Substitutions in a minibinder against a lipocalin-like protein

The target was a bacterial lipocalin-like domain-containing protein, with this sequence: MKLPLFFLLLVTLSACNEGKSSDTVTEQEAQQDLALKLNGTWEMVGYYNYVNNKITDSFQPNLGYRQVKMYTDQKVMWSKNVPSDSSEWFGYGSYKQDNDELTETLEYGSEMMRRIIEEKHEFKYELVLEKNRFSQIEVDDEGNRLYSENYKRIE

The starting minibinder had this sequence: MTFEEIKEIVTEITKGMSLYEIYRLFKGRSPEERARKVLREEGVTQELTDQDVRDFVRALQEIIVEKSQ

Modelled complex:
């Protein structure tokens, strides 16, 4: 024998319809307002050597060695202090950040840097940027990573 | 080492390099680490003094000046 079993009415979909496209647009605008910027002052904390795009060796500054970079909205300035050999290096110019590419166009600098700038004044790097750290990565003509300067924000 | 010995090595390594290539080669390293690495690769096995490191940097600067003239 068969018992006709009658159903339960599953009711009440509290349908919270969220307009996903509206929320998505709002989130994208907020993310662009939080875009990472180079503005500020940074101190080099190390450099890395690369082989096959992997870090194989690292070095940290010691003995009063300091390299500091400053960025404004459009300008870059950097200086290197090397107490052990009295060498002087500094540069000043403009920069552009384009996603993961950093381009610095140096206008002048210390004597050795001026001689280099006369031969080449535009310098391109791969950029890895975080709020309080960044890396400028030197690449060869084939795009292989060679060396990086790695910075920590100090303001 | 003598300055002349160091200058000879630096001259040979940088032979045929542009100023940008010399800049790129030594960029992002401490002067001490640059000197040690480069001189070891050229077969220098003796312990380097602080003066040897300074002489390496001086030799490099002289090469940049000479090549930029």
């Amino acid at each position: 024998m068969k018992l006709p079993l009658f159903f339960l009415l599953l009711v009440t979909l509290s349908a919270c319809n969220e307009g996903k496209s509206s929320d998505t647009v709002t989130e994208q605008e907020a993310q662009q307002d939080l875009a990472l910027k180079l503005n500020g002052t940074w101190e080099m904390v190390g450099y890395y050597n690369y082989v096959n795009n992997k870090i194989t060796d690292s070095f940290q500054p010691n003995l009063g060695y300091r390299q500091v970079k400053m960025y404004t909205d459009q300008k870059v300035m950097w200086s290197k202090n090397v107490p052990s050999d009295s060498s002087e290096w500094f540069g000043y110019g403009s920069y552009k950040q384009d996603n993961d590419e950093l381009t610095e166009t140096l206008e002048y600098g210390s004597e050795m840097m001026r001689r280099i700038i006369e031969e080449k004044h535009e310098f391109k790097y791969e950029l890895v940027l975080e709020k309080n750290r960044f890396s400028q990565i030197e690449v060869d003509d084939e795009g292989n990573r060679l060396y990086s300067e790695n910075y920590k924000r100090i303001e | 080492m003598t300055f002349e010995e160091i200058k000879e090595i630096v001259t040979e390594i940088t032979k045929g390099m542009s100023l940008y290539e010399i800049y790129r080669l030594f960029k992002g390293r401490s002067p001490e680490e640059r000197a040690r690495k480069v001189l070891r690769e050229e077969g220098v096995t003796q312990e380097l003094t602080d003066q040897d490191v300074r002489d390496f940097v001086r030799a490099l600067q002289e090469i940049i000046v000479e090549k930029s003239q």

Every structure and binding outcome described here was predicted by computer rather than measured.

The first trial put R29L and E33K into the binder, and predicted binding was essentially unchanged. In the loop before helix 3, L29 gave up arginine's hydrogen bond to target N49 and lay against target F59. On helix 3, K33 added a salt bridge to target D57 and a hydrogen bond to the backbone of S58. Gains and losses may have cancelled, and the starting design remained the parent sequence.

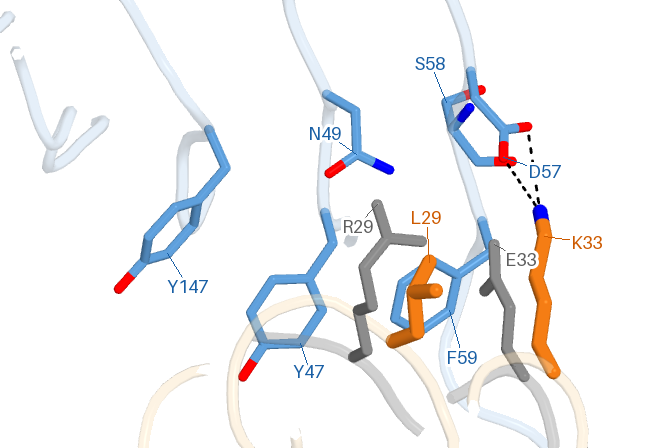
R29L and E33K near target N49, D57 and F59, with old side chains gray, new ones orange and target residues blue. Only one of the repeated predictions is pictured each time, with dashes for its possible hydrogen bonds; only those that persist from model to model count as bonds in the text.

Next, L19I with V65L gave a poorer predicted binder. On helix 2, I19 kept the backbone hydrogen bond to target E119 but shifted its packing to target I116. On helix 4, L65 met target M112 and R115 just as valine had. These small differences did not explain the decline.

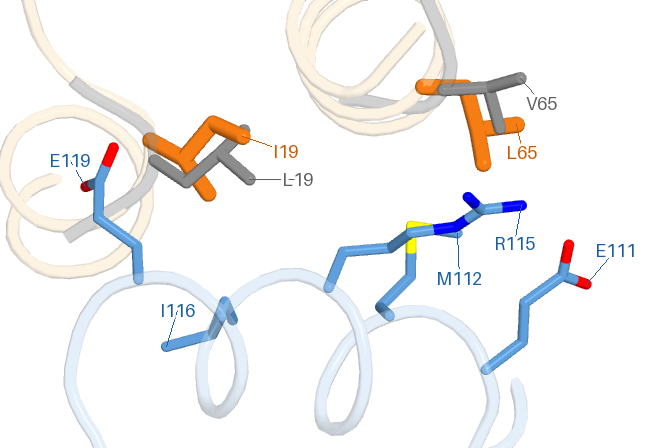
L19I and V65L beside target M112, R115, I116 and E119.

With R29I and P31N, the design was predicted to bind more tightly. I29 lost the hydrogen bond to target N49 and found no lasting partner, while N31, early in helix 3, left target Y65 and V82 to rest on Y47 and hydrogen-bond to the backbone of Q60. That bond may have helped, although neither substitution was tested alone. Both entered the parent sequence.

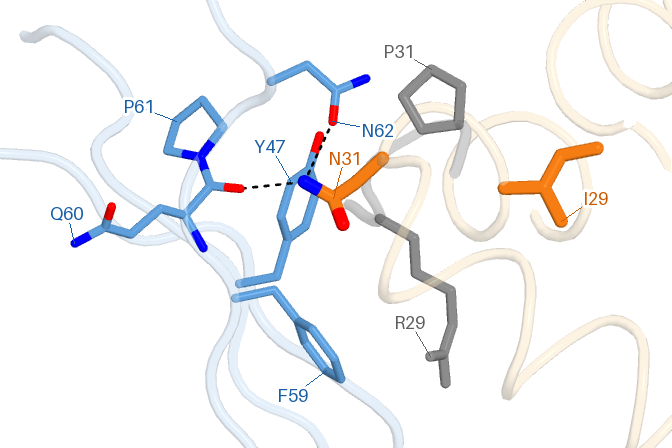
R29I and P31N near target Y47, F59 and Q60, with the old binder laid onto the new pose.

Y20A and Q61E together left predicted binding about level. A20 lost the aromatic contact with target F123 but kept its backbone hydrogen bond to E119. On helix 4, E61 gained hydrogen bonds to target S87 and W89, perhaps compensating for the missing ring. Neither was kept.

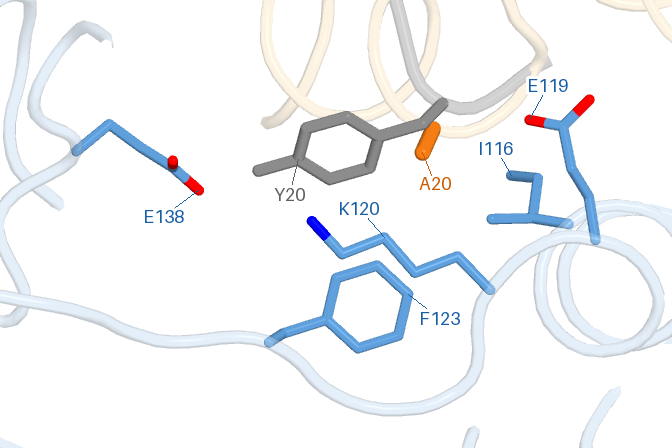
Y20A beside target E119, K120 and F123.

The L19K and I64M variant was predicted to bind much more weakly. K19 formed a salt bridge with target E118, and M64 exchanged target R115 for I116. Elsewhere, binder K27 switched its salt bridge from target E138 to E149, and contacts with target F59 and S84 disappeared. The new charge pair apparently could not offset the wider disturbance.

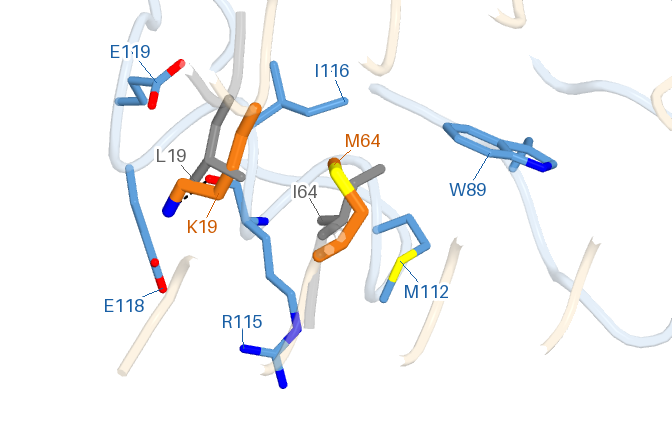
L19K and I64M near target M112, R115, I116 and E118.

Combining L19P, N31P, R34Q and V65A produced a far poorer predicted binder. On helix 3, R34 had hydrogen-bonded to target N49 and lain against F59 and Y147, whereas glutamine held on to nothing. The small A65 lost target M112, P19 lost the backbone bond to target E119, and P31 returned to target Y65 and V82. Shortening binder residues 34 and 65 was a plausible cause, but could not be separated from the prolines.

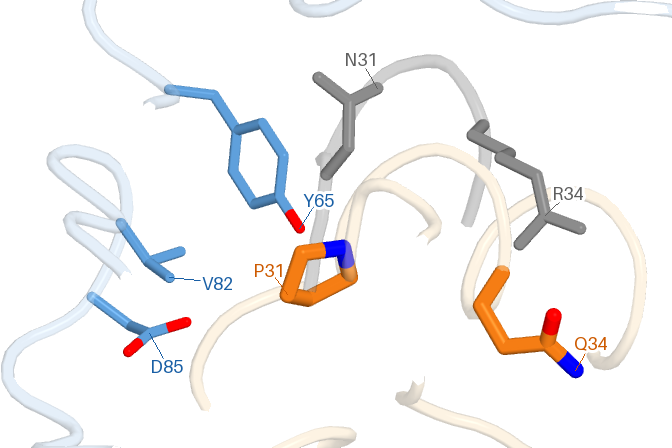
N31P and R34Q with target Y65, V82 and D85, the old binder laid onto the new pose.

R24E with I64M also weakened predicted binding sharply. The binder adopted a different pose, in which E24 paired with target K80 but sat near the negative E149, and M64 left target M112. R24 had been at the edge of acidic target E138, so reversing its charge may have disfavored the original placement.

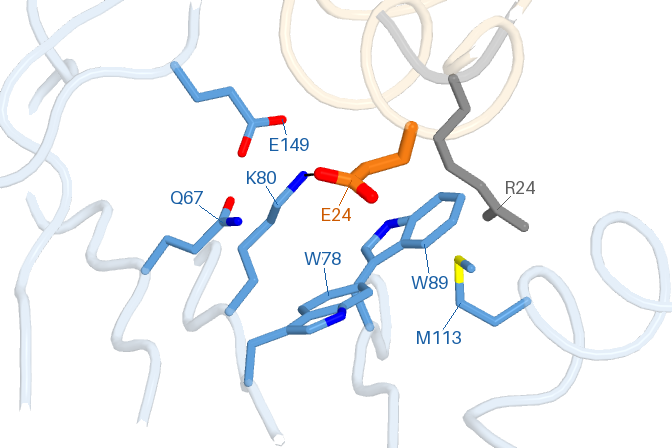
R24E among target W78, K80, W89 and E149, with the old binder laid onto the new pose.

After L19Y and S30R, the design was predicted to bind far more weakly. Y19 spread across target R115, I116 and E119, but R30 brought a positive charge near target K80. Repulsion there may have contributed, along with the loss of binder R54's contact with target S84 and binder I64's with target R115.

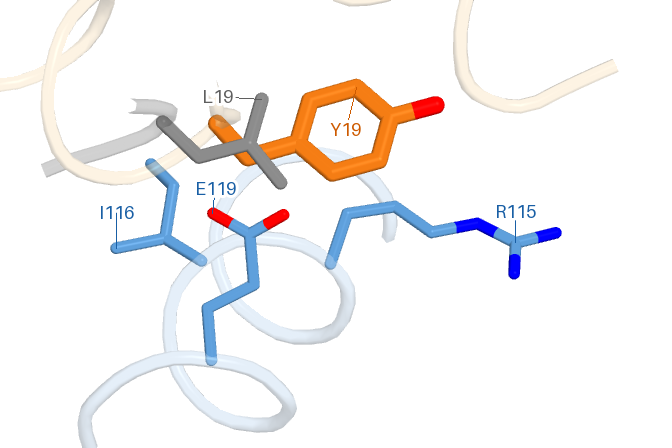
L19Y beside target R115, I116 and E119.

A trial of S30P, N31P, E33D and Q61D yielded a better predicted binder. Where serine had only grazed the target, P30 nestled against target Y47 and Y65, and P31 regained target Y65 and V82. D33 hydrogen-bonded to target Y47, and D61 to target S87, despite the nearby negative charge of target D85. Proline rings suit aromatic surfaces and restrict the backbone, so the pair may have steadied this turn, though the credit belonged to the whole set. All four joined the parent sequence.

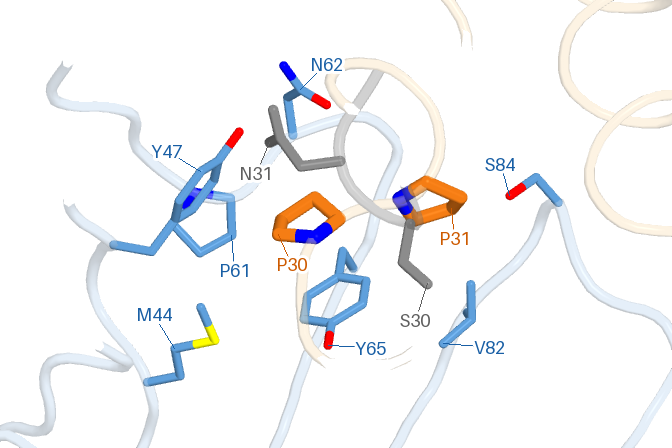
S30P and N31P near target Y47, Y65 and V82.

Y23W with R54K made little difference to predicted binding. On helix 2, W23 kept tyrosine's hydrophobic partners, target W89, M113, I116 and F123, and also reached W78. On helix 4, K54 only brushed target S84, against which arginine had rested. One effect may have masked the other, and the parent sequence stayed as it was.

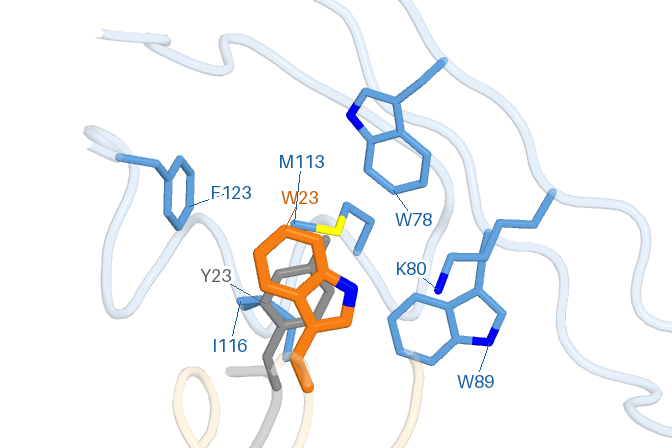
Y23W among target W78, W89, M113, I116 and F123.

R24H, K27V, G28M and V65D made a much poorer predicted binder. In the parent sequence, R24 now formed a salt bridge with target E138, and K27 with target D85. Both bridges vanished, as did binder Y20's backbone bond to target E119. M28 gained target Y47 and E149, and D65 traded packing on target M112 for a salt bridge to R115, seemingly too little to replace the anchoring of helix 2.

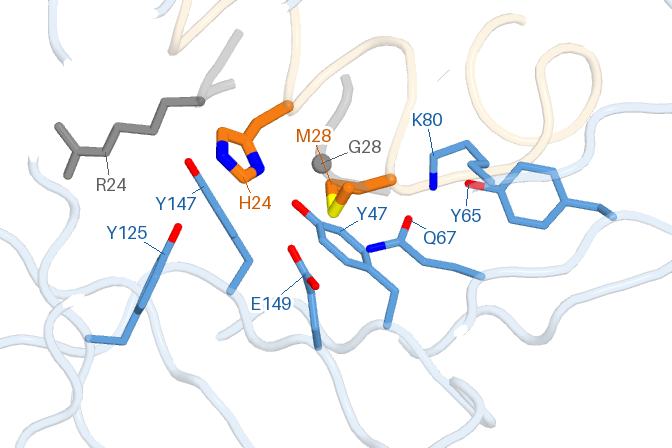
R24H and G28M near target Y47, Y147 and E149.

L19E with D33E was predicted to bind much more weakly. L19 had touched target E119, and D33 had hydrogen-bonded to target Y47, but the variant could not be placed reliably. Repulsion between binder E19 and target E119 was therefore only a conjecture.

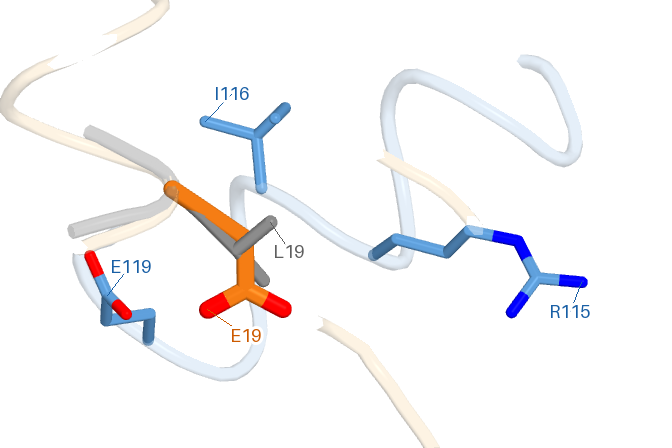
L19E near target R115, I116 and E119, with the variant laid onto the earlier design's pose.

Pairing L19P with Y23W tightened predicted binding. Proline, which has no amide hydrogen, lost the backbone bond to target E119, while W23 laid a larger ring against target W89, M113, I116 and F123. Binder Y20 gained packing against target I116 and E119, and binder K27 recovered its salt bridge to target E138. Each substitution had appeared earlier without a gain, so their value seemed to depend on the accompanying changes. Both passed into the parent sequence.

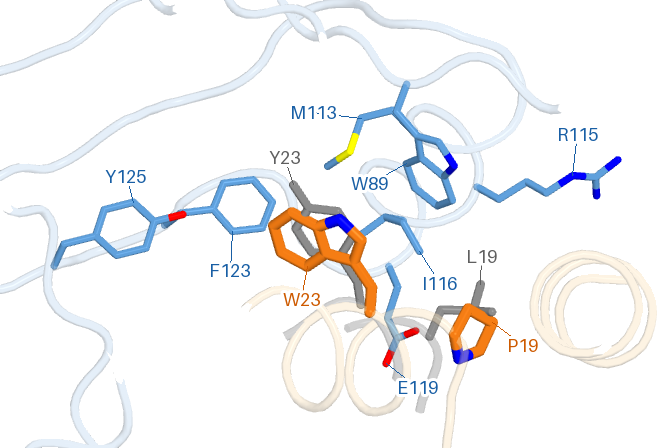
L19P and Y23W with target W89, M113, I116, E119 and F123.

W23Y together with E32V gave a far poorer predicted binder. The smaller Y23 no longer reached target F123, and V32, on helix 3, drew back from target L63. Binder K27 also lost its bridge to target E138. This was consistent with a role for tryptophan, but E32V could equally have been responsible.

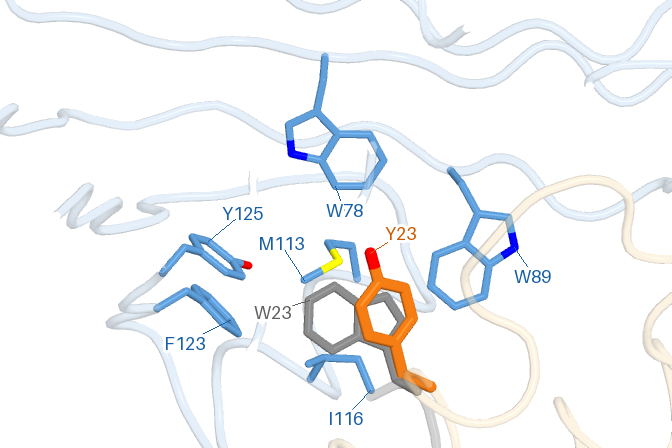
W23Y among target W89, M113, I116 and F123.

With K27A, V57A, D61Y and S68D, predicted binding fell steeply. Alanine could not maintain K27's salt bridges to target E138 and E149, although A57 still touched target D85. Y61 exchanged a hydrogen bond to target S87 for one to E111, and D68 paired with target R115 while approaching the negative E118. The pose shifted and binder R24 lost its bonds to target V139 and Y147, again suggesting a loosened helix 2.

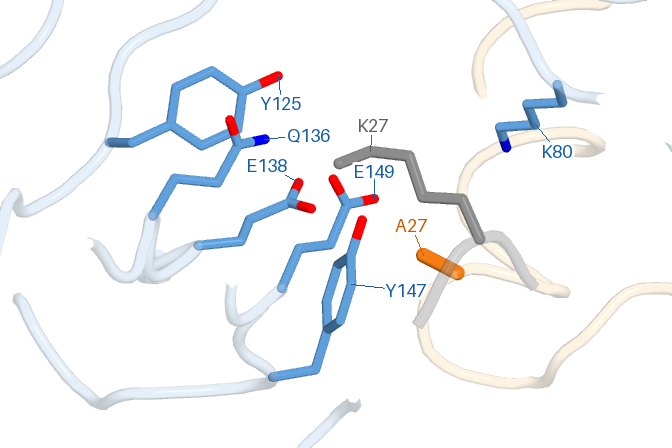
K27A near target E138, Y147 and E149.

The E32V and V53F variant was predicted to bind far more weakly. V32 still touched target L63, and binder position 53, on helix 4, had no persistent target partner before or after. The contacts did little to explain so large a drop. Valine's low helix propensity, or crowding by phenylalanine within the binder, might have mattered.

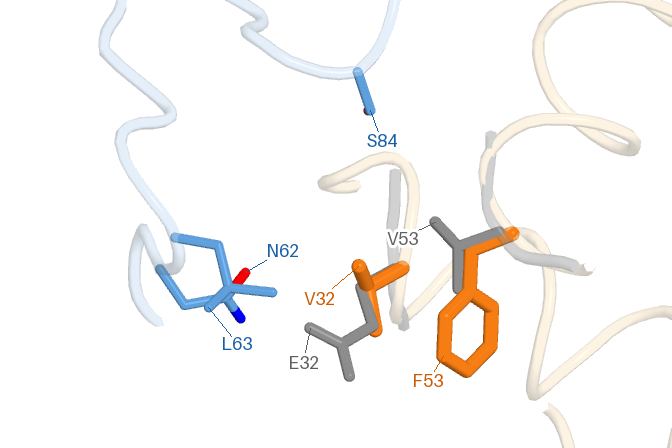
E32V and V53F with target N62, L63 and S84.

The best design overall thus carried L19P, Y23W, R29I, S30P, E33D and Q61D. It was a far better predicted binder than the starting design, with a confidently modelled interface and this sequence: MTFEEIKEIVTEITKGMSPYEIWRLFKGIPPEDRARKVLREEGVTQELTDQDVRDFVRALDEIIVEKSQ

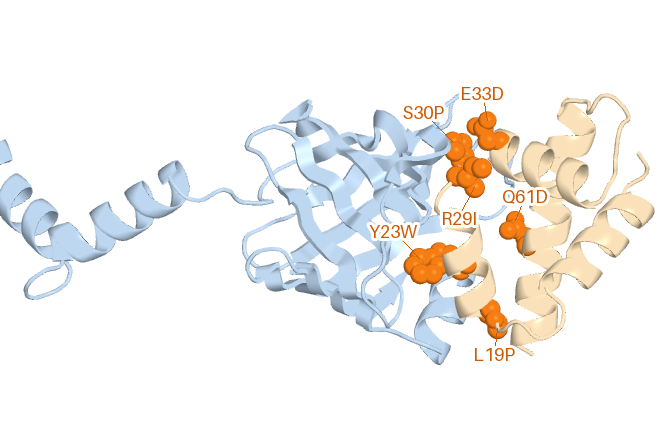
The final complex, with the target pale blue, the binder pale orange and side chains that differ from the start as orange spheres.

Against this target, the predictions favored an aromatic and positively charged face on binder helix 2. Y20 and W23 covered the target's hydrophobic patch of W89, M113, I116 and F123, while R24 and K27 paired with target E138, and K27 also with E149. In and after the loop, they favored prolines at binder positions 30 and 31 against target Y47, F59, Y65 and V82, flanked by I29, E32 and a short acidic D33. On helix 4, the preferred design offered a hydrogen-bond acceptor at 61 for target S87, aliphatic side chains at 64 and 65 for target M112, and a serine at 68 for target R115.

The predictions disfavored designs that removed the binder's positive charge at 24, 27 or 34, placed arginine at 30 near target K80, or put glutamate at 19 near target E119. Designs with valine at 32, methionine at 64 or a replacement for V65 also fared poorly. Since every trial combined substitutions, each preference remained an inference about residues acting together.